The target is a bacterial DUF4399 domain-containing protein, and the starting design is a 71-residue minibinder that lies along one of its strands.

Target sequence: MHPTVSMLAAMAAGTVFSASAFAQSARDIRGPSPLVAIENEPPAKLIVDPPLAEQLAQGLVFIQYRTENLRVVPVFGKGALDVSPRIGHLHITVDDAPWHFVDASGETVIVVGLTPGPHKVLFELADPTHRVITSETVSLTLPERKMEPNNK

Starting binder sequence: QARSFFFMPPDEERIQIGLDFLRDPVKISEANLARADRAMREAAERGGLLQIIVDGPPPDARLTFQFPIPR

In silico complex, binder last:
């Protein structure tokens, strides 16, 4: 069990930010800065809607979502952590699969090919380095094949 | 306006379910169905996971294929 030696991450950020934060801290002591620091952005939020009922009845999973205080864009890497307003993307996991889909589109998530019965879809809001910020799991049940479509 | 579709095609039956969905109701062109067919078979080889991004109105939408990332 590592005691989360966030000391290294804190030291790396602390070393650079200790120089810059130390200088900015001195400004806070002497008087207000005319600029508001970017680190005051509100926390990112993920809101995931229930699956759309009409499509679910047809065996299709349509899940709409939105984010607050984070823009969903396909930009990755450590340098993107400094972008403001905050950016990130989604990891989508179906039924505890050992891999995930990346969604950086911000569009409705549509899953095709699931069997009838219970399923779950995990939405993980991630920063550009793929670190998970927050998550939401959507549970659903696909109907049995009683309403078979006539068009194939 | 682009739409993203996630397919779980680990075998031939699931590939056909995905292609049937792209044919109707998404209504992509025959050329794009051929591309999707090849992409789904490649996904099955890699682990049966595929994301298809459909950009623009059918039938001439632009398709982009993305494979998922292991954790």
């Amino acid at each position: 069990m590592h005691p989360t030696v966030s000391m290294l991450a804190a030291m790396a950020a602390g070393t650079v930010f200790s120089a810059s934060a130390f200088a900015q801290s001195a400004r806070d002591i002497r008087g207000p800065s005319p600029l508001v620091a970017i680190e005051n952005e509100p926390p990112a939020k993920l809101i995931v809607d229930p699956p759309l009922a009409e499509q679910l009845a047809q065996g299709l999973v349509f899940i709409q979502y939105r984010t607050e205080n984070l823009r969903v864009v396909p930009v990755f890497g450590k340098g993107a952590l400094d972008v403001s307003p905050r950016i990130g993307h989604l990891h989508i996991t179906v039924d505890d699969a050992p891999w995930h889909f990346v969604d950086a589109s911000g569009e409705t998530v549509i899953v095709v090919g699931l069997t009838p019965g219970p399923h779950k879809v995990l939405f993980e809001l991630a920063d550009p380095t793929h670190r998970v910020i927050t998550s939401e799991t959507v549970s659903l049940t696909l109907p049995e094949r009683k309403m078979e479509p006539n068009n194939k | 306006q682009a739409r993203s579709f996630f397919f779980m095609p680990p075998d031939e039956e699931r590939i056909q379910i995905g292609l049937d969905f792209l044919r109707d109701p998404v209504k992509i062109s025959e050329a794009n169905l051929a591309r999707a067919d090849r992409a789904m078979r490649e996904a099955a080889e890699r682990g049966g996971l595929l994301q298809i991004i459909v950009d623009g109105p059918p039938p001439d939408a632009r398709l982009t294929f993305q494979f998922p990332i292991p954790r």

The binder's first strand carries Phe5, Phe6 and Phe7, with Phe6 forming backbone hydrogen bonds to target Ile110 and Val112. On its first helix, Arg14 reaches the backbone of target Gly113, and Phe21 rests against target Leu60 and Val112. From its second strand, Leu49 covers target Trp99 and Phe101, while Gln51 bonds to the backbone of target Val102. Its tail adds contacts through Pro68, Ile69 and Arg71.

Every structure here is predicted, and every outcome is inferred from those predictions, not measured. Each variant is built on the best design so far, called the reference, and compared with it. Substitutions are always in the binder.

Q: What does changing Ile69 to Thr do in the tail loop?

A: The variant is about level by the score, so the reference stays. Ile69 makes a backbone hydrogen bond with target His100, whereas Thr69 only grazes target Trp99. The binder shifts, and Arg71 loses its hydrogen bond to target Thr93, which suggests that neither bond is essential.

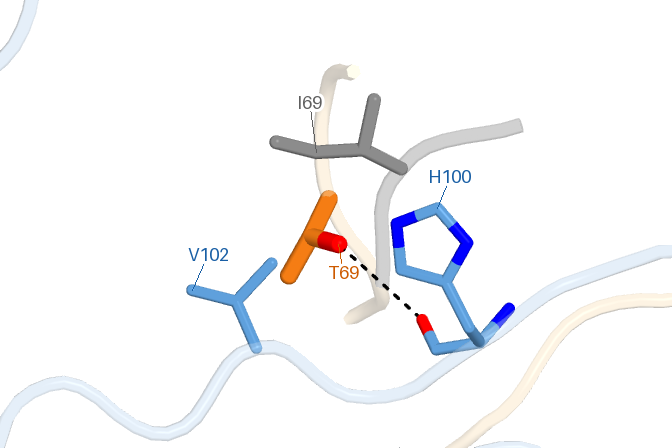
Ile69 to Thr is shown with the old side chain gray, the new one orange, and target His100 and Val102 blue. In every panel, a dashed line is a polar contact in that particular model; the text follows the consensus of the predictions, so the two can differ.

Q: How does Arg14 to Asp fare in the first helix?

A: It is inferior by the score and is dropped. Arginine lies against target Gly113 and Thr115 and bonds to the Gly113 backbone. With aspartate, the binder cannot be placed reliably, plausibly because a short, acidic side chain has neither arginine's reach nor its hydrogen-bond donors.

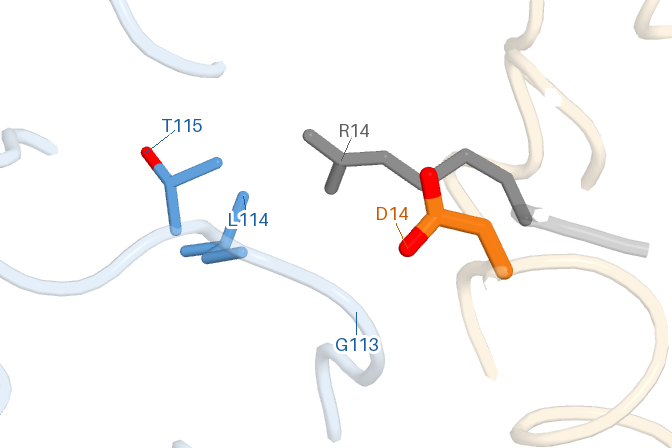
Arg14 to Asp appears beside target Gly113, Leu114 and Thr115.

Q: What follows from Phe6 to Tyr in the first strand?

A: By the score this variant is superior, and it becomes the reference. The ring keeps its contacts with target Phe101, Val109, Ile110 and Val111, and the backbone pairing holds. Tyrosine also hydrogen-bonds to target Asp103, so the likely benefit is a polar link added without sacrificing hydrophobic packing. Elsewhere, binder Arg14 gains a bond to the backbone of target Leu114.

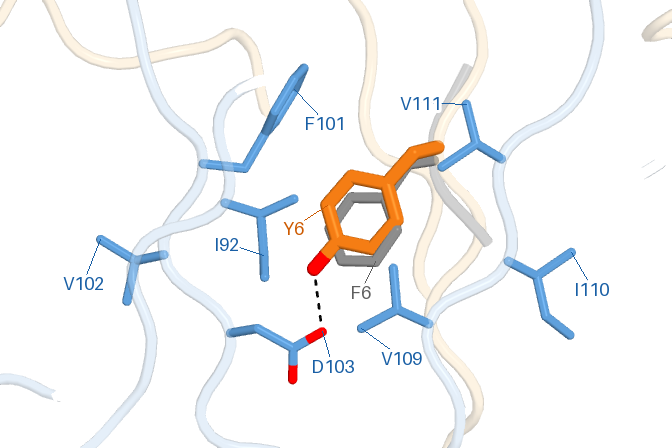
Phe6 to Tyr is drawn among target Phe101, Asp103, Val109 and Val111.

Q: Does Pro25 to Arg, in the first helix, make a difference?

A: The score is essentially unchanged, and the substitution is not kept. Proline has no consistent contact with the target, while arginine hydrogen-bonds to target Gln55. An extra bond need not improve a design.

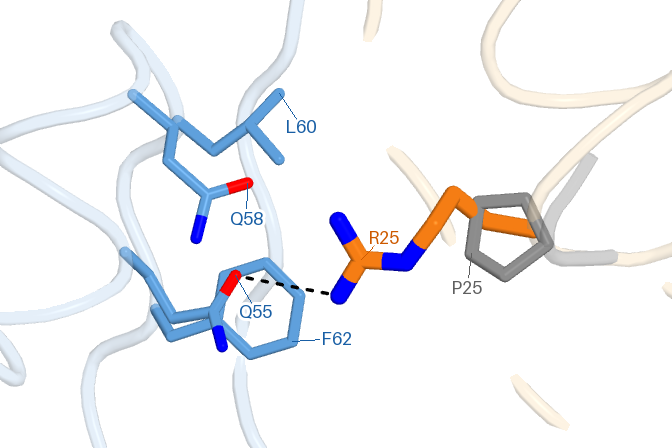
Pro25 to Arg is shown near target Gln55 and Gln58, with the old binder laid onto the new pose.

Q: What happens when Met8 to Phe, Arg14 to Asp and Ile69 to Ala come together?

A: The result is far inferior by the score and is discarded. In the reference, Met8 of the first strand nestles against target Val94 and Leu114 and pairs its backbone with Val112. Binder Arg14 holds the target's Gly113 loop, and Ile69 bonds to target His100. The variant has no dependable placement. Asp14 is already unfavorable alone, and the shares of the other two cannot be separated.

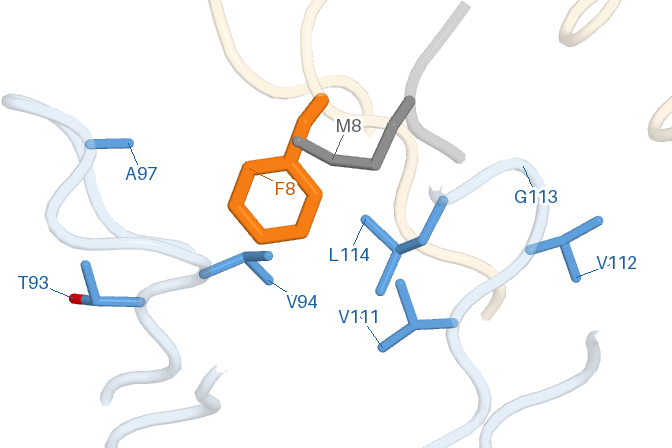
Met8 to Phe is laid onto the earlier pose, near target Val94, Val112 and Leu114.

Q: How does Arg71 to Leu affect the end of the tail?

A: The two designs are comparable by the score, and Arg71 stays. Leucine gives up a hydrogen bond to target Thr93 and a salt bridge to target Glu124. It retains the backbone bond to target Pro98 and lies against Pro98, Trp99 and His100, so the charge appears dispensable.

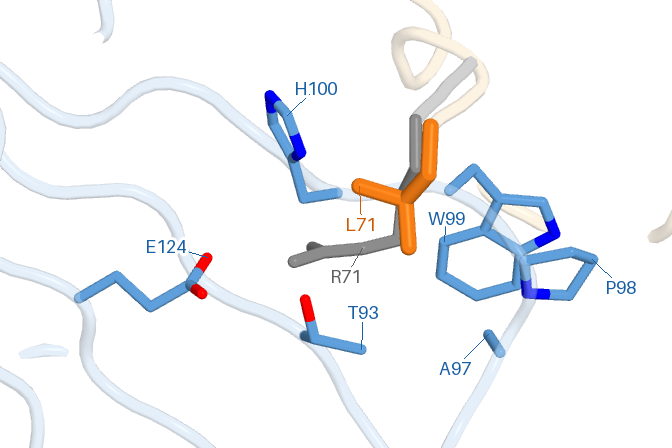
Arg71 to Leu is seen with target Thr93, Pro98, Trp99 and Glu124.

Q: What comes of combining Tyr6 to Leu, Arg14 to Asn and Arg46 to Lys?

A: This combination is greatly inferior by the score and is left behind. No trustworthy arrangement emerges for the complex. Arg46 sits in a loop without a lasting target contact, so suspicion falls on losing the Tyr6 ring and hydroxyl and shortening Arg14, though neither change is isolated.

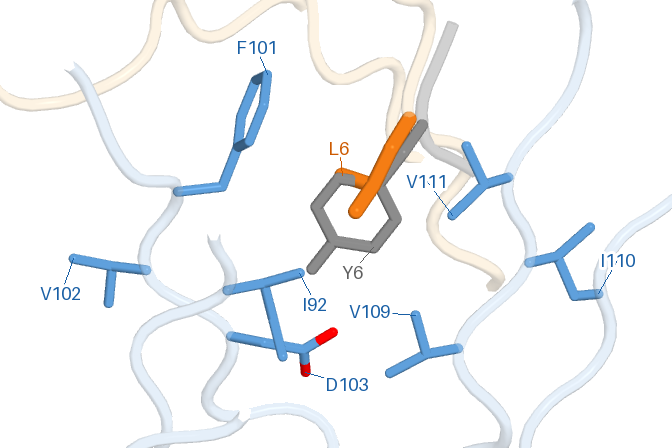
Tyr6 to Leu is overlaid on the earlier pose, among target Phe101, Asp103 and Val111.

Q: What about Arg14 to Gln on its own?

A: Glutamine is inferior by the score, so arginine remains. The reference touches target Gly113 and Thr115 and bonds to the Leu114 backbone, but the variant's position is uncertain. Since a neutral residue also falls short, negative charge is probably not the whole explanation for the aspartate result.

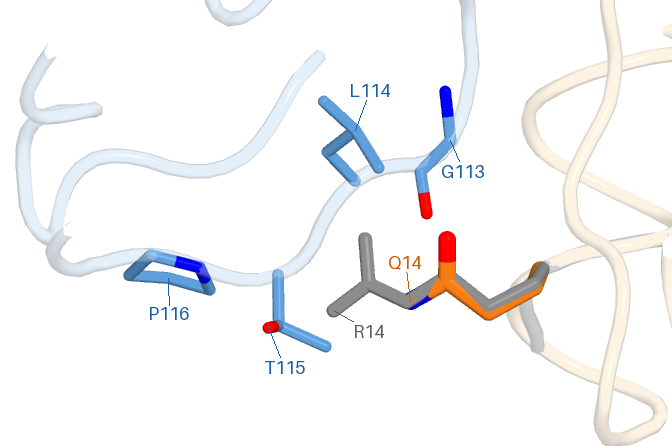
Arg14 to Gln is laid onto the earlier pose beside target Gly113, Leu114 and Thr115.

Q: How do Arg14 to Val, Gly18 to Met and Gln51 to Ile fare as a set?

A: The set is far inferior by the score, and none is kept. Valine and isoleucine cannot make the side-chain bonds that Arg14 and Gln51 offer to the backbones of target Leu114 and Val102. Methionine adds bulk where the helix, at Gly18, just brushes target Val112. Any of these could matter, but there is no reliable model to distinguish them.

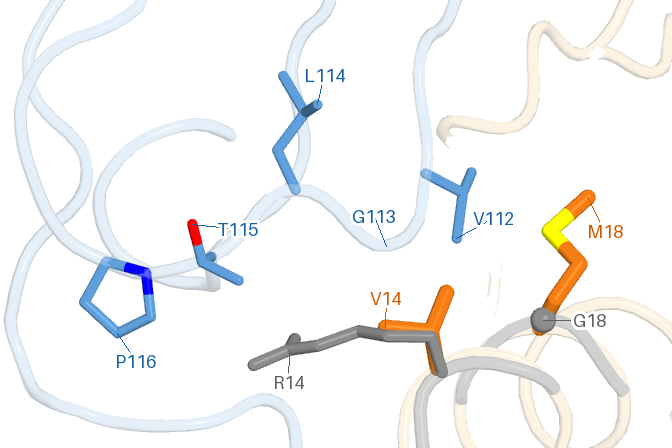
Arg14 to Val and Gly18 to Met are overlaid on the earlier pose near target Val112, Gly113 and Thr115.

Q: What is the effect of Ile17 to Arg, Pro25 to Arg and Leu49 to Gln?

A: The variant is far superior by the score, and all three enter the reference. Gln49 preserves leucine's packing against target Trp99 and Phe101 and adds a hydrogen bond to Trp99. In the helix, Arg17 only skims target Val112, much as isoleucine does, and Arg25 bonds to target Gln55. Binder Met8 also gains contact with target Val111 and Gly113. Glutamine can both lie on a ring and bond at its edge, making it a plausible contributor. Still, Arg25 is neutral alone and the other two are not tested singly, so the credit belongs to the group.

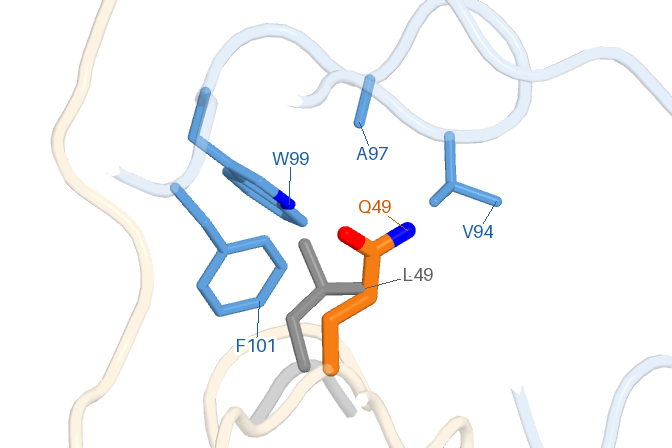
Leu49 to Gln is shown with target Val94, Ala97, Trp99 and Phe101.

Q: Where does Met8 to Asn leave the design?

A: It is far inferior by the score, and Met8 stays. Methionine fits against target Val94, Val111, Gly113 and Leu114, while the asparagine variant finds no convincing placement. A short, polar amide is probably a poor match for this largely hydrophobic patch.

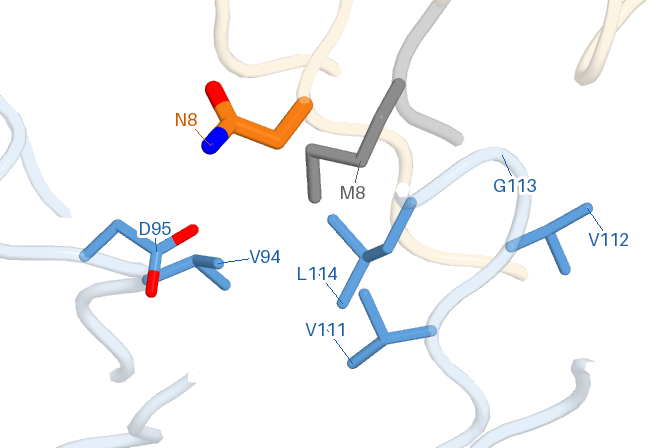
Met8 to Asn appears among target Val94, Val111 and Leu114.

Q: What results from Tyr6 to Ala, Phe7 to Val and Leu50 to Arg?

A: By the score the variant is greatly inferior, and it is set aside. It removes the Tyr6 ring from target Ile92, Phe101 and Val111, and the Phe7 ring from target Val112. It also puts a charge where Leu50 lightly touches target Phe101. Lost strand packing is a reasonable guess at the cause, although the complex is too uncertain to confirm it.

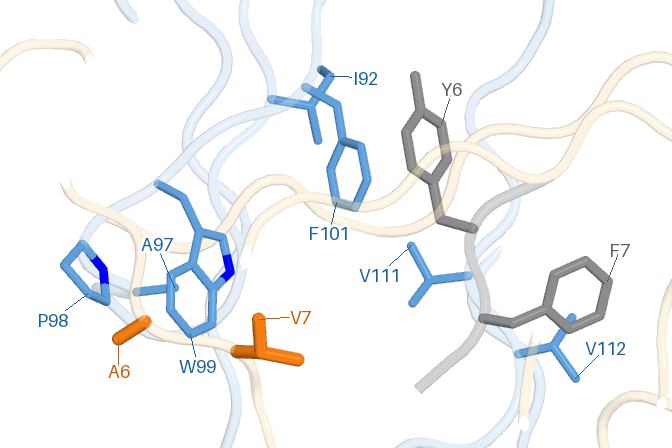
Tyr6 to Ala and Phe7 to Val are laid onto the earlier pose near target Ile92, Phe101 and Val112.

Q: How does a variant with Arg14 to Ile, Arg17 to Val and Gln66 to Leu compare?

A: It is inferior by the score, leaving the reference in place. Ile14 still touches target Gly113 but loses the bond to its backbone and the contact with Thr115. Val17 remains marginal, and Leu66, in the third strand, loses glutamine's faint contact with target Phe101 and Val102. Position 14 is the likeliest cause, given the single substitutions there.

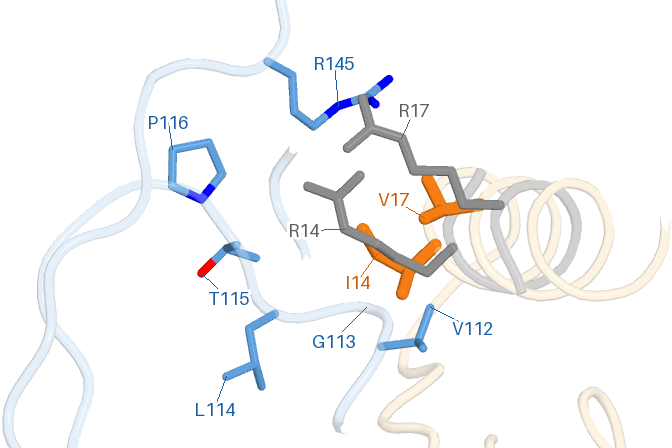
Arg14 to Ile and Arg17 to Val are drawn with target Val112, Gly113, Thr115 and Arg145.

Q: What does Pro68 to Ile do in the tail?

A: The score marks it as far inferior, so proline is retained. Both residues lie against target Trp99 and Phe101, but with isoleucine the binder shifts. Its Tyr6 loses packing against target Asp103 and Ile110, and its Met8 against target Val111. Proline's rigid ring may set the tail in a shape that lets the first strand seat well.

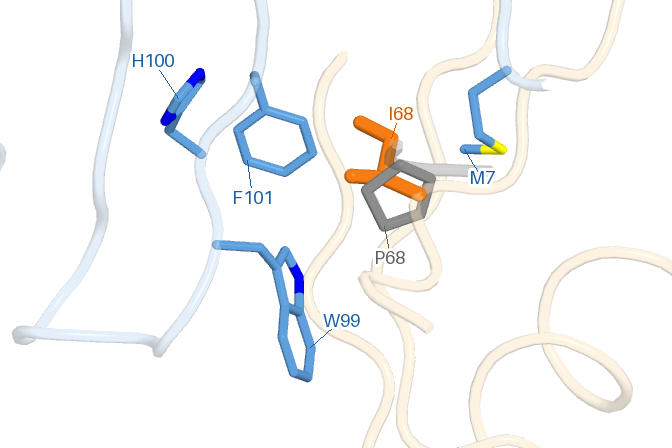
Pro68 to Ile is shown near target Trp99, His100 and Phe101, with the old binder laid onto the new pose.

Q: And Pro9 to Val, in the loop after the first strand?

A: This one is far superior by the score and becomes the reference. Neither residue makes a sustained target contact. Binder Arg71 gains packing against target His100, while Tyr6 and Phe21 lose it against target Ile110 and Phe62, respectively. These contacts do not explain the gain, although removing proline may relax the backbone next to Met8.

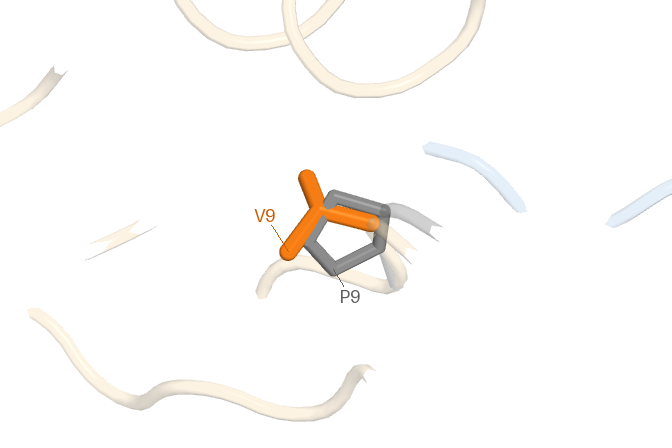
Pro9 to Val is shown with no target residue close enough to draw.

Q: How does the design respond to Tyr6 to Val?

A: Valine is inferior by the score and is not adopted. Backbone pairing with target Ile110 and Val112 survives, as does contact with Phe101 and Val111. The smaller side chain no longer reaches target Ile92, Val109 or Asp103, suggesting that the ring and hydroxyl add something beyond strand pairing.

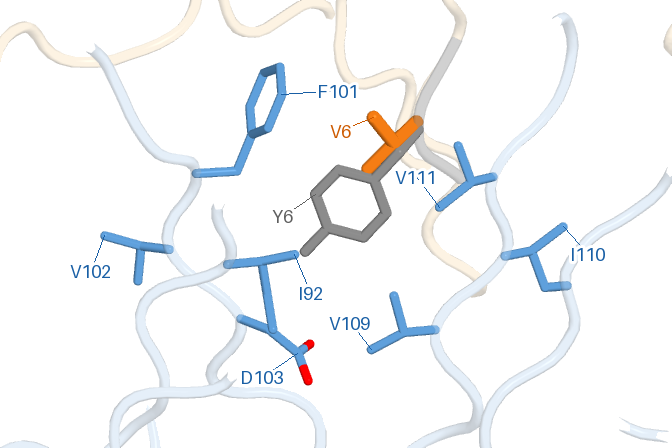
Tyr6 to Val is seen among target Ile92, Phe101, Asp103 and Val111.

Q: With Val9 now present, how does Pro68 to Ile fare?

A: It is inferior by the score, and Pro68 again stays. Contact with target Trp99 and Phe101 persists, but the binder moves. Its Tyr6 loses packing against target Ile92 and Asp103, and its Met8 trades target Val111 for Phe101. The repeated shift supports a positioning role for this proline.

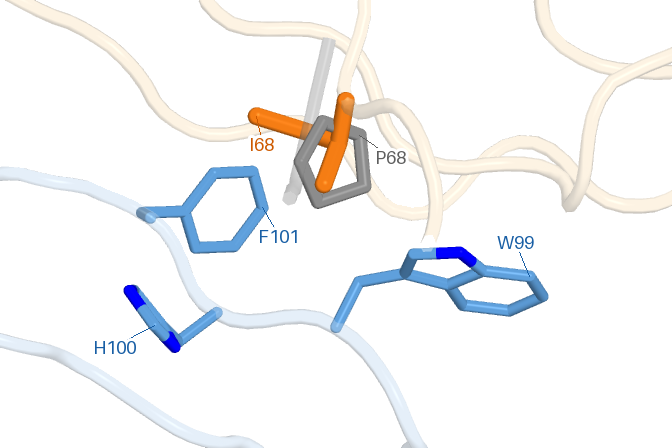
Pro68 to Ile appears beside target Trp99, His100 and Phe101.

Q: What do Tyr6 to Phe, Arg17 to Gln and Ile69 to Glu do together?

A: They give a variant that is inferior by the score and is not carried forward. Phe6 keeps much of the ring packing but cannot bond to target Asp103. Gln17 grazes the target, Glu69 preserves the backbone bond to target His100, and binder Arg14 loses its bond to target Gly113. The missing hydroxyl fits the earlier gain from tyrosine, without being proved responsible.

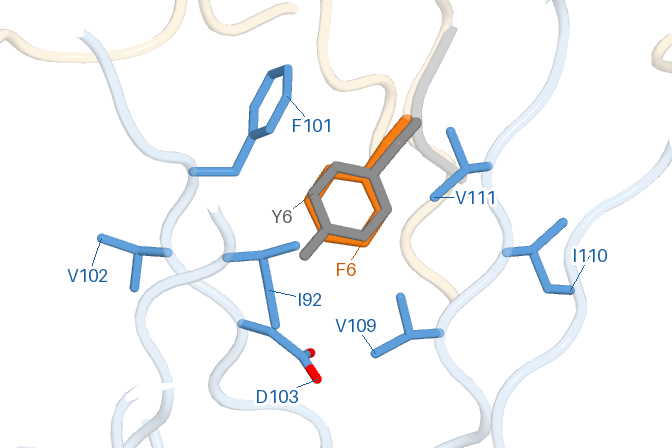
Tyr6 to Phe is drawn with target Phe101, Asp103, Val109 and Val111.

Q: What is the outcome of Leu50 to Ala, Gln66 to Arg and Arg71 to Ser?

A: The variant roughly ties by the score, and the reference stands. Binder positions 50 and 66 only brush target Phe101, before and after. Ser71 sheds arginine's packing but keeps the backbone bond to target Pro98 and adds a hydrogen bond to His100, again suggesting a tolerant position.

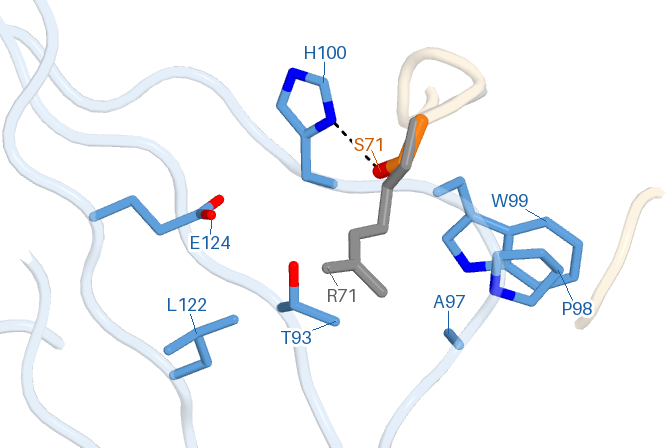
Arg71 to Ser is shown near target Thr93, Pro98, Trp99 and His100.

The best design overall carries Phe6 to Tyr, Pro9 to Val, Ile17 to Arg, Pro25 to Arg and Leu49 to Gln. It is far superior to the start by the score, and its interface is predicted with confidence.

Final binder sequence: QARSFYFMVPDEERIQRGLDFLRDRVKISEANLARADRAMREAAERGGQLQIIVDGPPPDARLTFQFPIPR

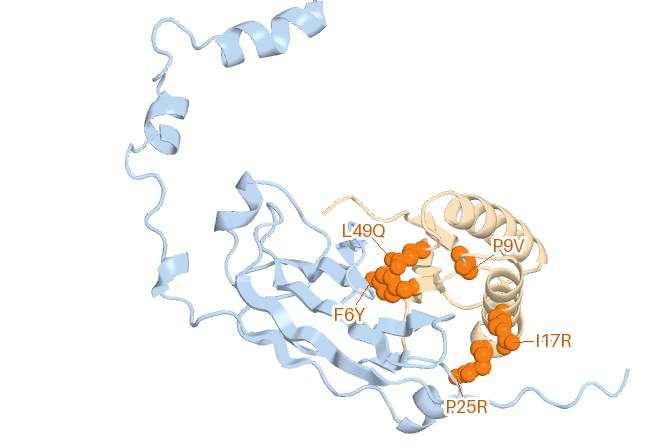
The whole final complex has the target in pale blue and the binder in pale orange, with side chains that differ from the start as orange spheres.

The predictions favor a binder strand that pairs with target Ile110 and Val112 and fills the hydrophobic surface alongside. That means tyrosine at binder position 6, with a ring for packing and a hydroxyl for target Asp103, and a long, nonpolar methionine at 8, followed by valine in preference to proline. They also favor arginine at 14 to reach the target's Gly113 loop, and proline at 68 against target Trp99 and Phe101. Glutamine at 49 suits that same aromatic pair, at least together with arginines at 17 and 25. Binder Phe5, Phe7, Phe21 and Gln51 support the interface, though none is tested alone.

The changes to avoid, by these predictions, are shrinking position 6, placing a short polar residue at 8, shortening Arg14 and exchanging Pro68 for isoleucine. Tail positions 69 and 71, which bond to the target largely through their backbones, leave more freedom in the choice of side chain.